Remodelling a nanobody against an Asp23/Gls24 family protein

A glutamate on one helix was the most distinctive residue of this site, serving the starting nanobody as both a packing surface and a hydrogen-bonding partner. It belonged to the target, an Asp23/Gls24 family envelope stress response protein. Every structure and effect reported here was computed, and none was measured.

Target sequence: MPPVGLRPGAVSPRAELGRVALEAAVGAEGVAAGNAGPAGQYVTDYGGVRLAGVVVAAQGVGRFSVDLFLTAELVPLGELGERLPAVVGDAVATAGLGDRLGSVSVSFLDVEHPLGWPS

Starting nanobody: QVQLQESGGGLVQPGGSLRLSCTASESLFNIFIMGWYRQISGKERELVARIGIVSGRIDYSDSVKGRFTITRDNTKNTVYLQMNSLKRGDTAVYYCNALRPEDGGSRNIWGQGTQVTVSS

The two are predicted to dock like this:
Amino acid sequence: MPPVGLRPGAVSPRAELGRVALEAAVGAEGVAAGNAGPAGQYVTDYGGVRLAGVVVAAQGVGRFSVDLFLTAELVPLGELGERLPAVVGDAVATAGLGDRLGSVSVSFLDVEHPLGWPS
Amino acid sequence: QVQLQESGGGLVQPGGSLRLSCTASESLFNIFIMGWYRQISGKERELVARIGIVSGRIDYSDSVKGRFTITRDNTKNTVYLQMNSLKRGDTAVYYCNALRPEDGGSRNIWGQGTQVTVSS
Repeated sequence: MPPVGLRPGAVSPRAELGRVALEAAVGAEGVAAGNAGPAGQYVTDYGGVRLAGVVVAAQGVGRFSVDLFLTAELVPLGELGERLPAVVGDAVATAGLGDRLGSVSVSFLDVEHPLGWPS
Repeated sequence: QVQLQESGGGLVQPGGSLRLSCTASESLFNIFIMGWYRQISGKERELVARIGIVSGRIDYSDSVKGRFTITRDNTKNTVYLQMNSLKRGDTAVYYCNALRPEDGGSRNIWGQGTQVTVSS
């Protein structure tokens, strides 16, 4: 069941999955942001909100692939990329969407230094 | 444009409780993650608690787990931090944080900070 009462109107399972996946990814240590790509092509529409850095596609039988396109911080990218699918899977399960999730892929399009804390 | 309005905080004795509130100027639907960080004097700002707005996933720092509880009220665009069993080591400025989508990625928005002082 999706989170209670946040939005007017229905949001498709595809859009909900993309939102949950991107939310989890950008919250993970070592990820700076979603990245829409140079032409703004890596996006998912979530009830009129443009979610940069996630593309969701049908994989059959009601399941969807999730492809994440991210800007990372200056951290070991191999380790981060290996960890993120599990982080996404956990968040998707917590949201009650586990049976909708197919494959998860992660691409790092850019790297920047970590955002500093305000002094 | 997006603003976070914090409230709560103050002076409390060890073992006491406080509840912090943070209200976003936009629907929580437009926010990925909200929560609190704190800055203990002389230290870097650290995570206290955060909640994924759509997923409902919650993370607590180990130092507050079991004592602090984060909740949200989506109808008021507000998150709350219930702080129980407060210790002198919890004395800090507590900052509300929201991570929201923005063109080309995401952006952190910070509140002004609220002093919490635990003193006998």

Numbering ran sequentially along each chain, with no antibody scheme, which made the glutamate target Glu23. All swaps were made in the binding loops of the nanobody, CDR1 to CDR3, and each step began from the running best.

Step 1. Phe32Val shrank a CDR1 side chain that lay against target Arg19, Leu22, Glu23, Val26 and Leu51. In the modelled complex, the variant bound far less favorably than the starting design. It could not be placed reliably on the target, probably because valine was too short to cover the patch beneath the ring.

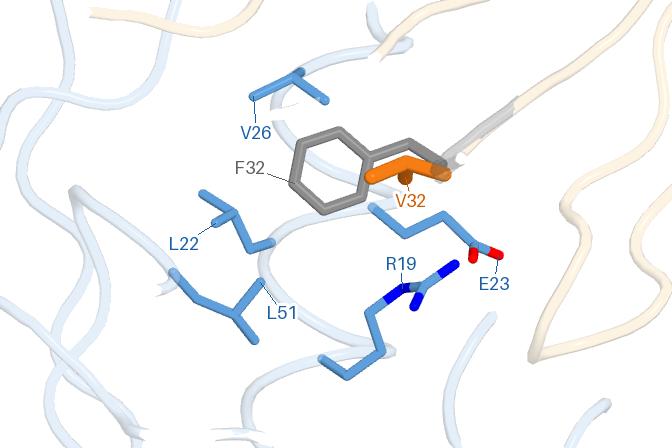
Phe32Val beside target Arg19, Leu22, Glu23, Val26 and Leu51, with the old side chain gray, the new one orange and target residues blue. These views use one predicted model apiece and draw its polar contacts as dashes; only those that persist from model to model count as bonds in the text.

Step 2. Phe32Trp enlarged the same ring, while Asp103Glu lengthened a CDR3 residue that formed a salt bridge with target Arg50. The predicted verdict was worse, by a wide margin. No dependable pose emerged. Tryptophan may have overfilled the patch, although the two swaps could not be judged separately.

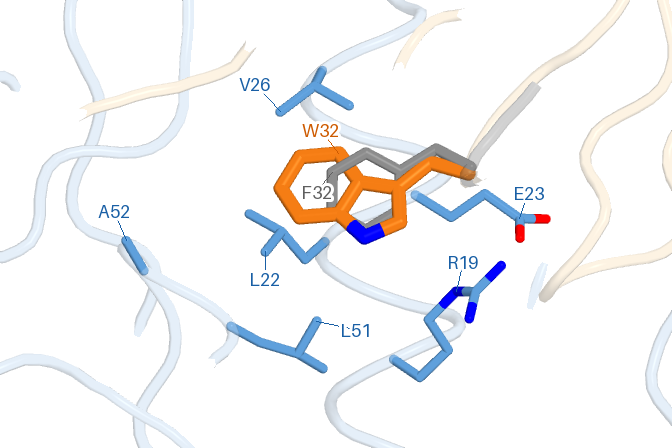
Phe32Trp among target Arg19, Leu22, Glu23, Val26 and Leu51.

Step 3. Phe29Pro replaced a CDR1 residue whose ring rested on target Arg7 and Tyr46 and whose backbone hydrogen-bonded to target Arg19. Given this swap, the nanobody was expected to bind far worse. Its placement became uncertain. Proline removed the aromatic surface and constrained the backbone, either of which could have upset the loop.

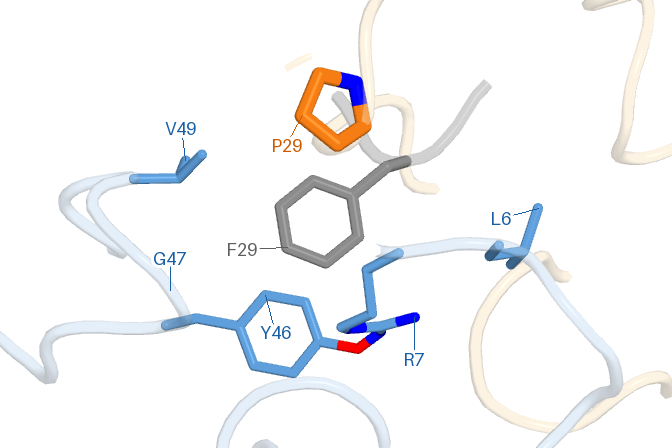
Phe29Pro near target Leu6, Arg7, Tyr46 and Val49.

Step 4. Gly52Asn added a side chain in CDR2, where glycine only grazed target Glu23. Once it was introduced, the nanobody became a much weaker binder in the prediction, with no well-defined pose. There may have been no room for asparagine, or the loop may have needed the flexibility of glycine.

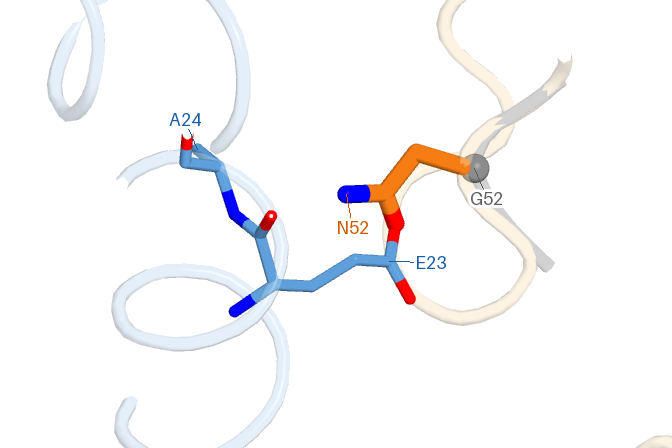
Gly52Asn beside target Glu23 and Ala24.

Step 5. Arg50Gly and Ser55Asp altered CDR2, where binder Arg50 had lain on target Gly27 and bonded to its backbone, and binder Ser55 had hydrogen-bonded to target Glu23. According to the prediction, the variant bound far worse than the running best. Its contacts could not be trusted. Losing the arginine and setting a negative charge beside the glutamate were both plausible causes.

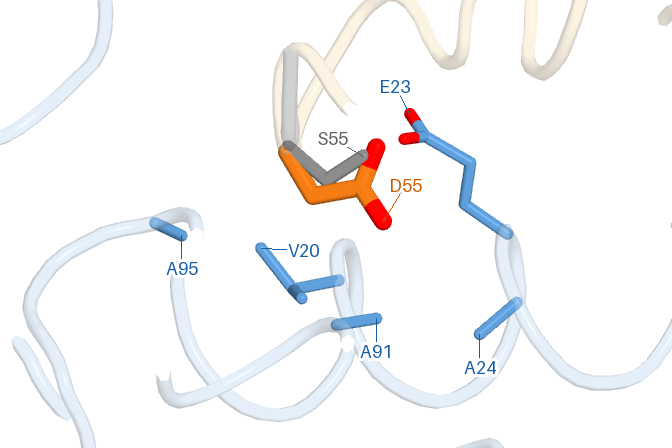
Ser55Asp near target Val20, Glu23, Ala24 and Ala91.

Step 6. Ile53Lys and Gly56Lys put two positive charges into CDR2. The isoleucine had brushed target Leu6, Arg19 and Glu23, and the glycine had skimmed target Thr94. The pair was predicted to reduce affinity sharply, and gave no credible complex. Repulsion from target Arg19 or strain in the turn may have contributed.

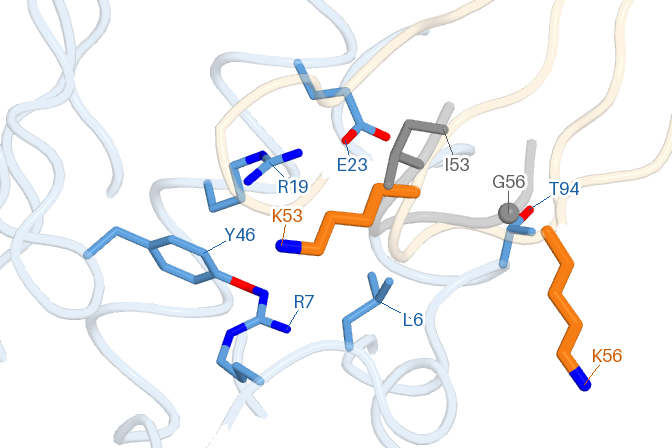
Ile53Lys and Gly56Lys with target Leu6, Arg19, Glu23 and Thr94.

Step 7. Ile31Leu moved a side-chain branch on a CDR1 residue that hydrogen-bonded through its backbone to target Arg19. The modelled variant bound far less favorably than the running best, and its position was unresolved. The contacts did not explain this, since leucine offered the same backbone groups.

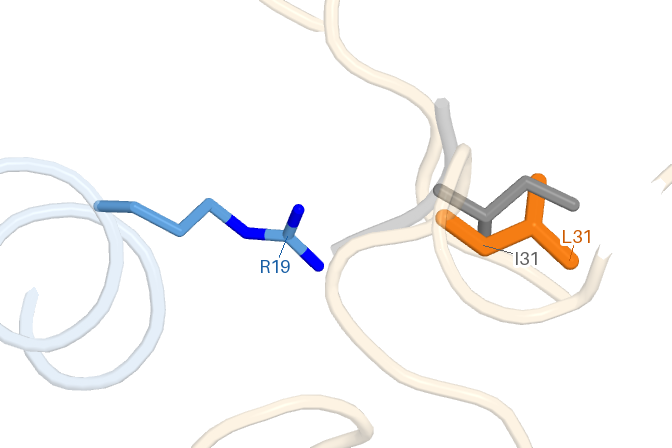
Ile31Leu beside target Arg19.

Step 8. Val54Ala trimmed a CDR2 residue that leaned on target Arg19 and made a backbone hydrogen bond to target Glu23. In a word, the predicted result was better, and the variant became the running best. Alanine kept both interactions, so the contacts revealed no cause. Perhaps the smaller side chain let the loop sit more comfortably against the helix.

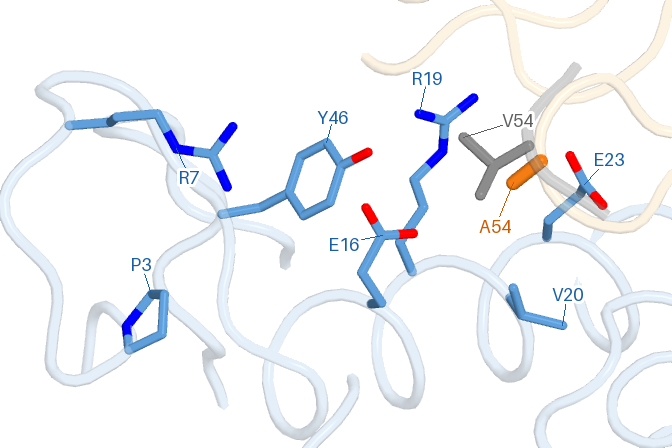
Val54Ala near target Glu16, Arg19, Val20 and Glu23.

Step 9. Gly104Phe placed a ring in CDR3, where glycine made glancing contact with target Gly34 and Ala52. Given this swap, the nanobody was expected to bind about as well as before, and the running best stood. The phenylalanine merely brushed target Gly34, apparently finding no pocket to fill.

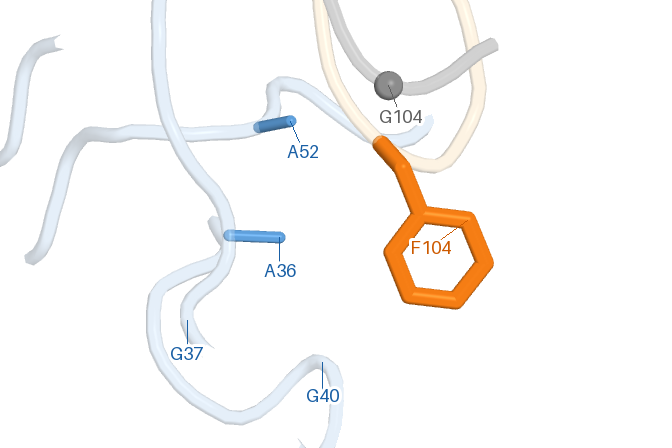
Gly104Phe near target Ala36, Gly37, Gly40 and Ala52.

Step 10. Met34Val changed a CDR1 residue with no lasting target contact, and Ser106Gln extended a CDR3 residue that only just reached target Val26, Ala32 and Ala33. With both introduced, the nanobody became a tighter binder in the model, and both were kept. Binder Gln106 lay against target Ala33 and hydrogen-bonded to the backbone of target Gly34. Binder Val34 stayed out of contact, and binder Phe32 lost its packing against target Arg19. The longer reach of glutamine was the likelier benefit, although neither swap was tested alone.

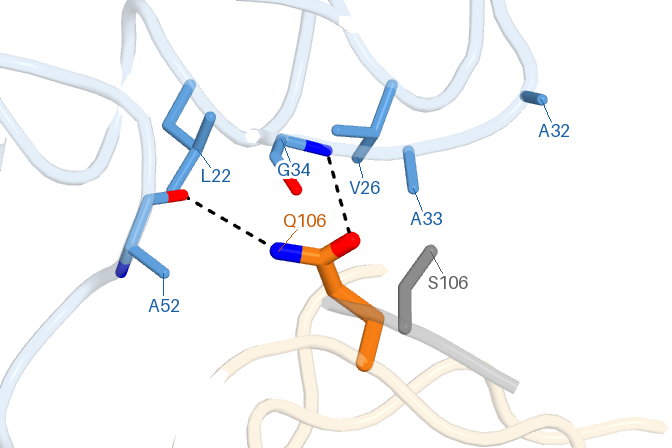
Ser106Gln beside target Val26, Ala32, Ala33 and Gly34.

Step 11. Arg50Lys replaced the CDR2 arginine that held target Gly27, and Pro101Leu replaced a CDR3 proline resting on target Leu51. According to the prediction, this variant bound better, and it became the running best. Lysine kept the hydrogen bond but not the packing, while leucine reached target Val49 as well as Leu51. Binder Asp103 regained its salt bridge to target Arg50, binder Gly104 paired backbone to backbone with that residue, and binder Gln106 bonded to the backbone of target Ala32. Binder Phe29 and Phe32 lost contact with target Leu6 and Leu51, respectively. Removing proline may have let CDR3 settle along the target strands, but the lysine could also have helped.

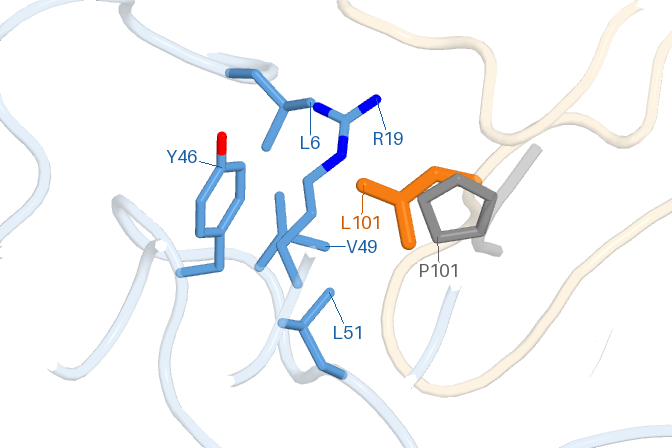
Pro101Leu near target Leu6, Tyr46, Val49 and Leu51.

Step 12. Leu28Tyr enlarged a CDR1 residue in faint contact with target Arg19. Compared with the running best, it was predicted to reduce affinity. Tyrosine made the same faint contact. Binder Phe29 picked up target Leu6 and Val11, and binder Phe32 picked up target Val26, while binder Leu101 lost target Val49. These mixed shifts offered no clear explanation.

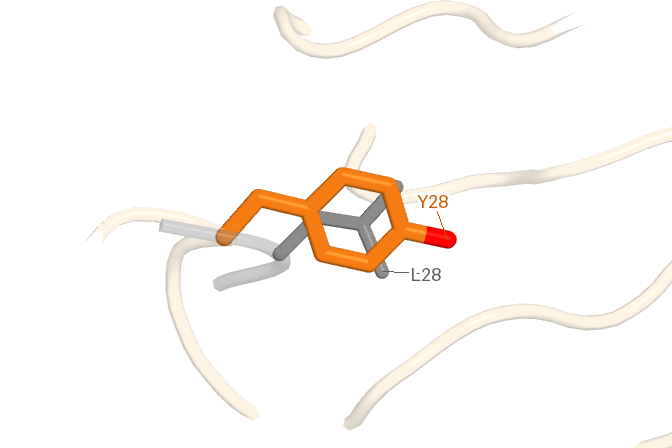
Leu28Tyr, with no target residue near enough to draw.

Step 13. Glu102Asp shortened a CDR3 residue that skimmed target Val49 and Arg50, and Gly104Ala added a methyl group where the backbone paired with target Arg50. In the computed complex, the variant bound less favorably than the running best. Neither new residue held a contact, and binder Asp103 lost its salt bridge and hydrogen bond to target Arg50. Either swap could have pulled this stretch away from the strand.

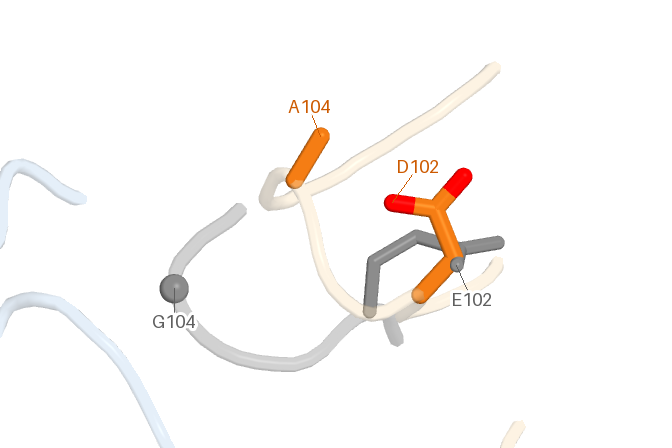
Gly104Ala and Glu102Asp, with no target residue near enough to draw.

Step 14. Asn108Asp put a negative charge at a CDR3 position that had no persistent target contact. The prediction was, in a word, neutral, and the swap was not kept. Aspartate also found no steady partner, which probably explained the indifference.

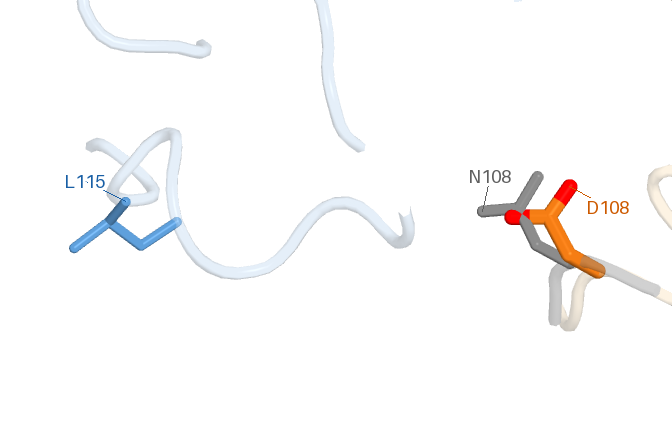
Asn108Asp with target Leu115.

Step 15. Leu101Ile reshaped the CDR3 side chain lying on target Val49 and Leu51. Given isoleucine, the nanobody was expected to bind better, and this became the running best. The new residue rested against target Leu6 instead. Its shape may have suited that spot, though the exchange of partners did not by itself explain the gain.

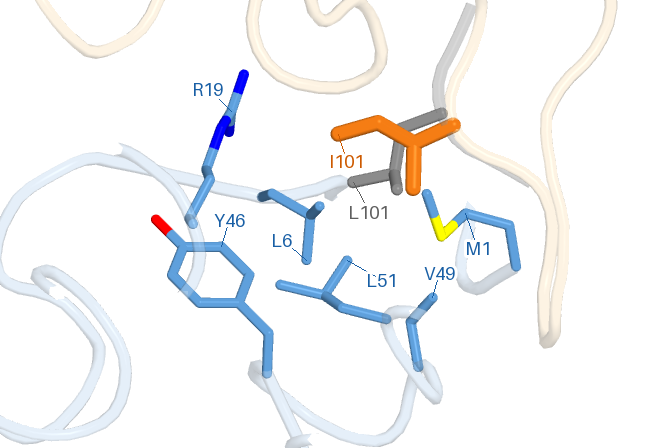
Leu101Ile among target Leu6, Arg19, Tyr46, Val49 and Leu51.

Step 16. Asn30Phe enlarged a CDR1 residue that grazed target Leu6, and Ile101Leu restored leucine where isoleucine pressed on that same residue. Once both were in place, the nanobody became a weaker binder in the prediction. Both new side chains met target Val49, and the leucine recovered target Leu51. Binder Phe29 and Phe32 gained target Tyr46 and Arg19, respectively, but binder Ile33 and Leu99 lost target Glu23 and Val26. In light of step 15, the return to leucine may have been enough to cause the decline.

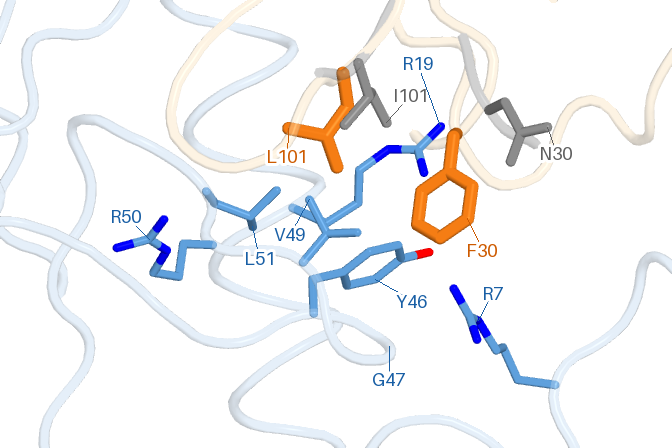
Ile101Leu and Asn30Phe near target Arg19, Tyr46, Val49 and Leu51.

Step 17. Ile33Thr put a smaller, polar residue where CDR1 covered target Glu23 and Val26, and Ile101Trp enlarged the side chain on target Leu6. According to the prediction, the variant bound far worse than the running best. Tryptophan spread over target Arg19, Tyr46, Val49 and Leu51, and binder Asp103 also met target Val49, but threonine scarcely reached target Glu23. Lost packing on the helix or crowding by the large ring may have outweighed the added contacts.

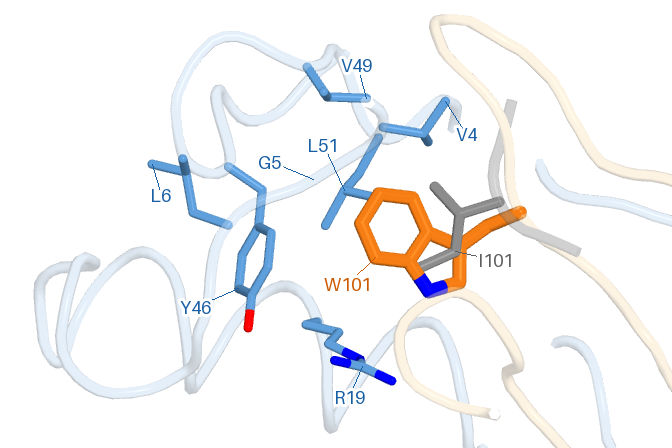
Ile101Trp among target Leu6, Arg19, Tyr46, Val49 and Leu51.

Step 18. Ile31Glu placed an acid at the CDR1 position whose backbone bonded to target Arg19. Relative to the running best, it was predicted to reduce affinity greatly. No trustworthy pose appeared, despite the opposite charge nearby. Together with step 7, this suggested that isoleucine helped to shape the loop.

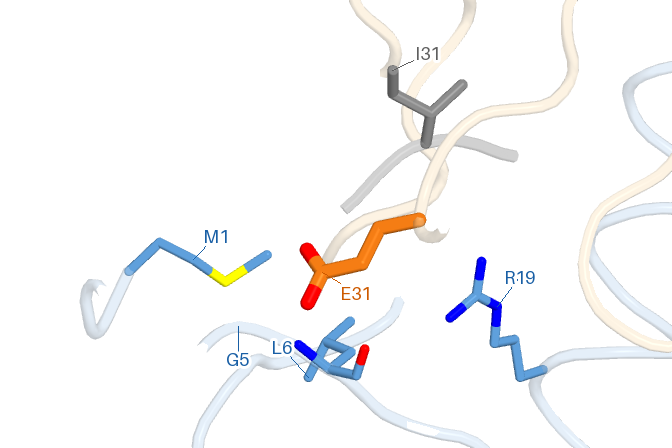
Ile31Glu near target Met1, Gly5, Leu6 and Arg19.

Step 19. Phe32Ile removed the CDR1 ring, which by then rested on target Leu22, Glu23 and Val26. In the modelled complex, the variant bound far less favorably than the running best. Isoleucine retained only target Glu23, while binder Ile33 lost that residue and binder Ser55 lost target Ala91. Binder Ile101 gained target Leu51, and binder Gln106 moved its hydrogen bonding from the backbone of target Ala32 to those of target Gly34 and Ala52. Like valine, isoleucine seemed unable to span the patch.

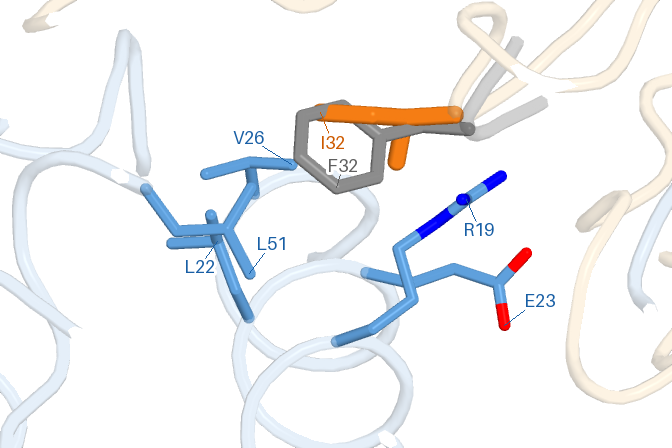
Phe32Ile beside target Arg19, Leu22, Glu23, Val26 and Leu51.

The best design overall came from step 15 and carried Met34Val, Arg50Lys, Val54Ala, Pro101Ile and Ser106Gln. It was predicted to bind far better than the start, and its interface was modelled with confidence.

Final nanobody: QVQLQESGGGLVQPGGSLRLSCTASESLFNIFIVGWYRQISGKERELVAKIGIASGRIDYSDSVKGRFTITRDNTKNTVYLQMNSLKRGDTAVYYCNALRIEDGGQRNIWGQGTQVTVSS

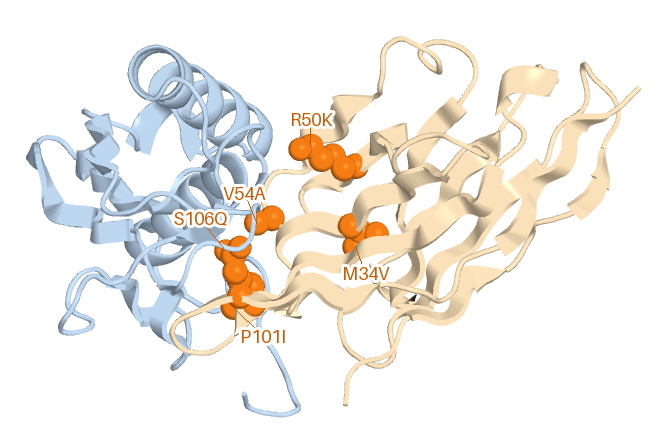
The whole final complex, with the target pale blue, the binder pale orange and side chains that differ from the start as orange spheres.

The predictions favored a binder fitted closely to the target helix from Arg19 to Gly27. In the nanobody's CDR1, Phe32 and Ile33 supplied hydrophobic cover, aided by Leu99 from CDR3, while Phe29 and Ile31 presented their backbones to target Arg19. In CDR2, Ile53 and the small Ala54 and Ser55 hydrogen-bonded to target Glu23, and Lys50 reached the backbone of target Gly27.

In CDR3, the predictions favored isoleucine at 101 against target Leu6, Asp103 and Gly104 alongside target Arg50, and the long, polar Gln106 reaching the backbone of target Ala32. They disfavored smaller aliphatic residues at binder position 32, proline at 29, tyrosine at 28, leucine or glutamate at 31, and asparagine at 52. Tryptophan at 32 or 101 and new charges at 53, 55 or 56 also appeared best avoided, although these were tried only in paired swaps.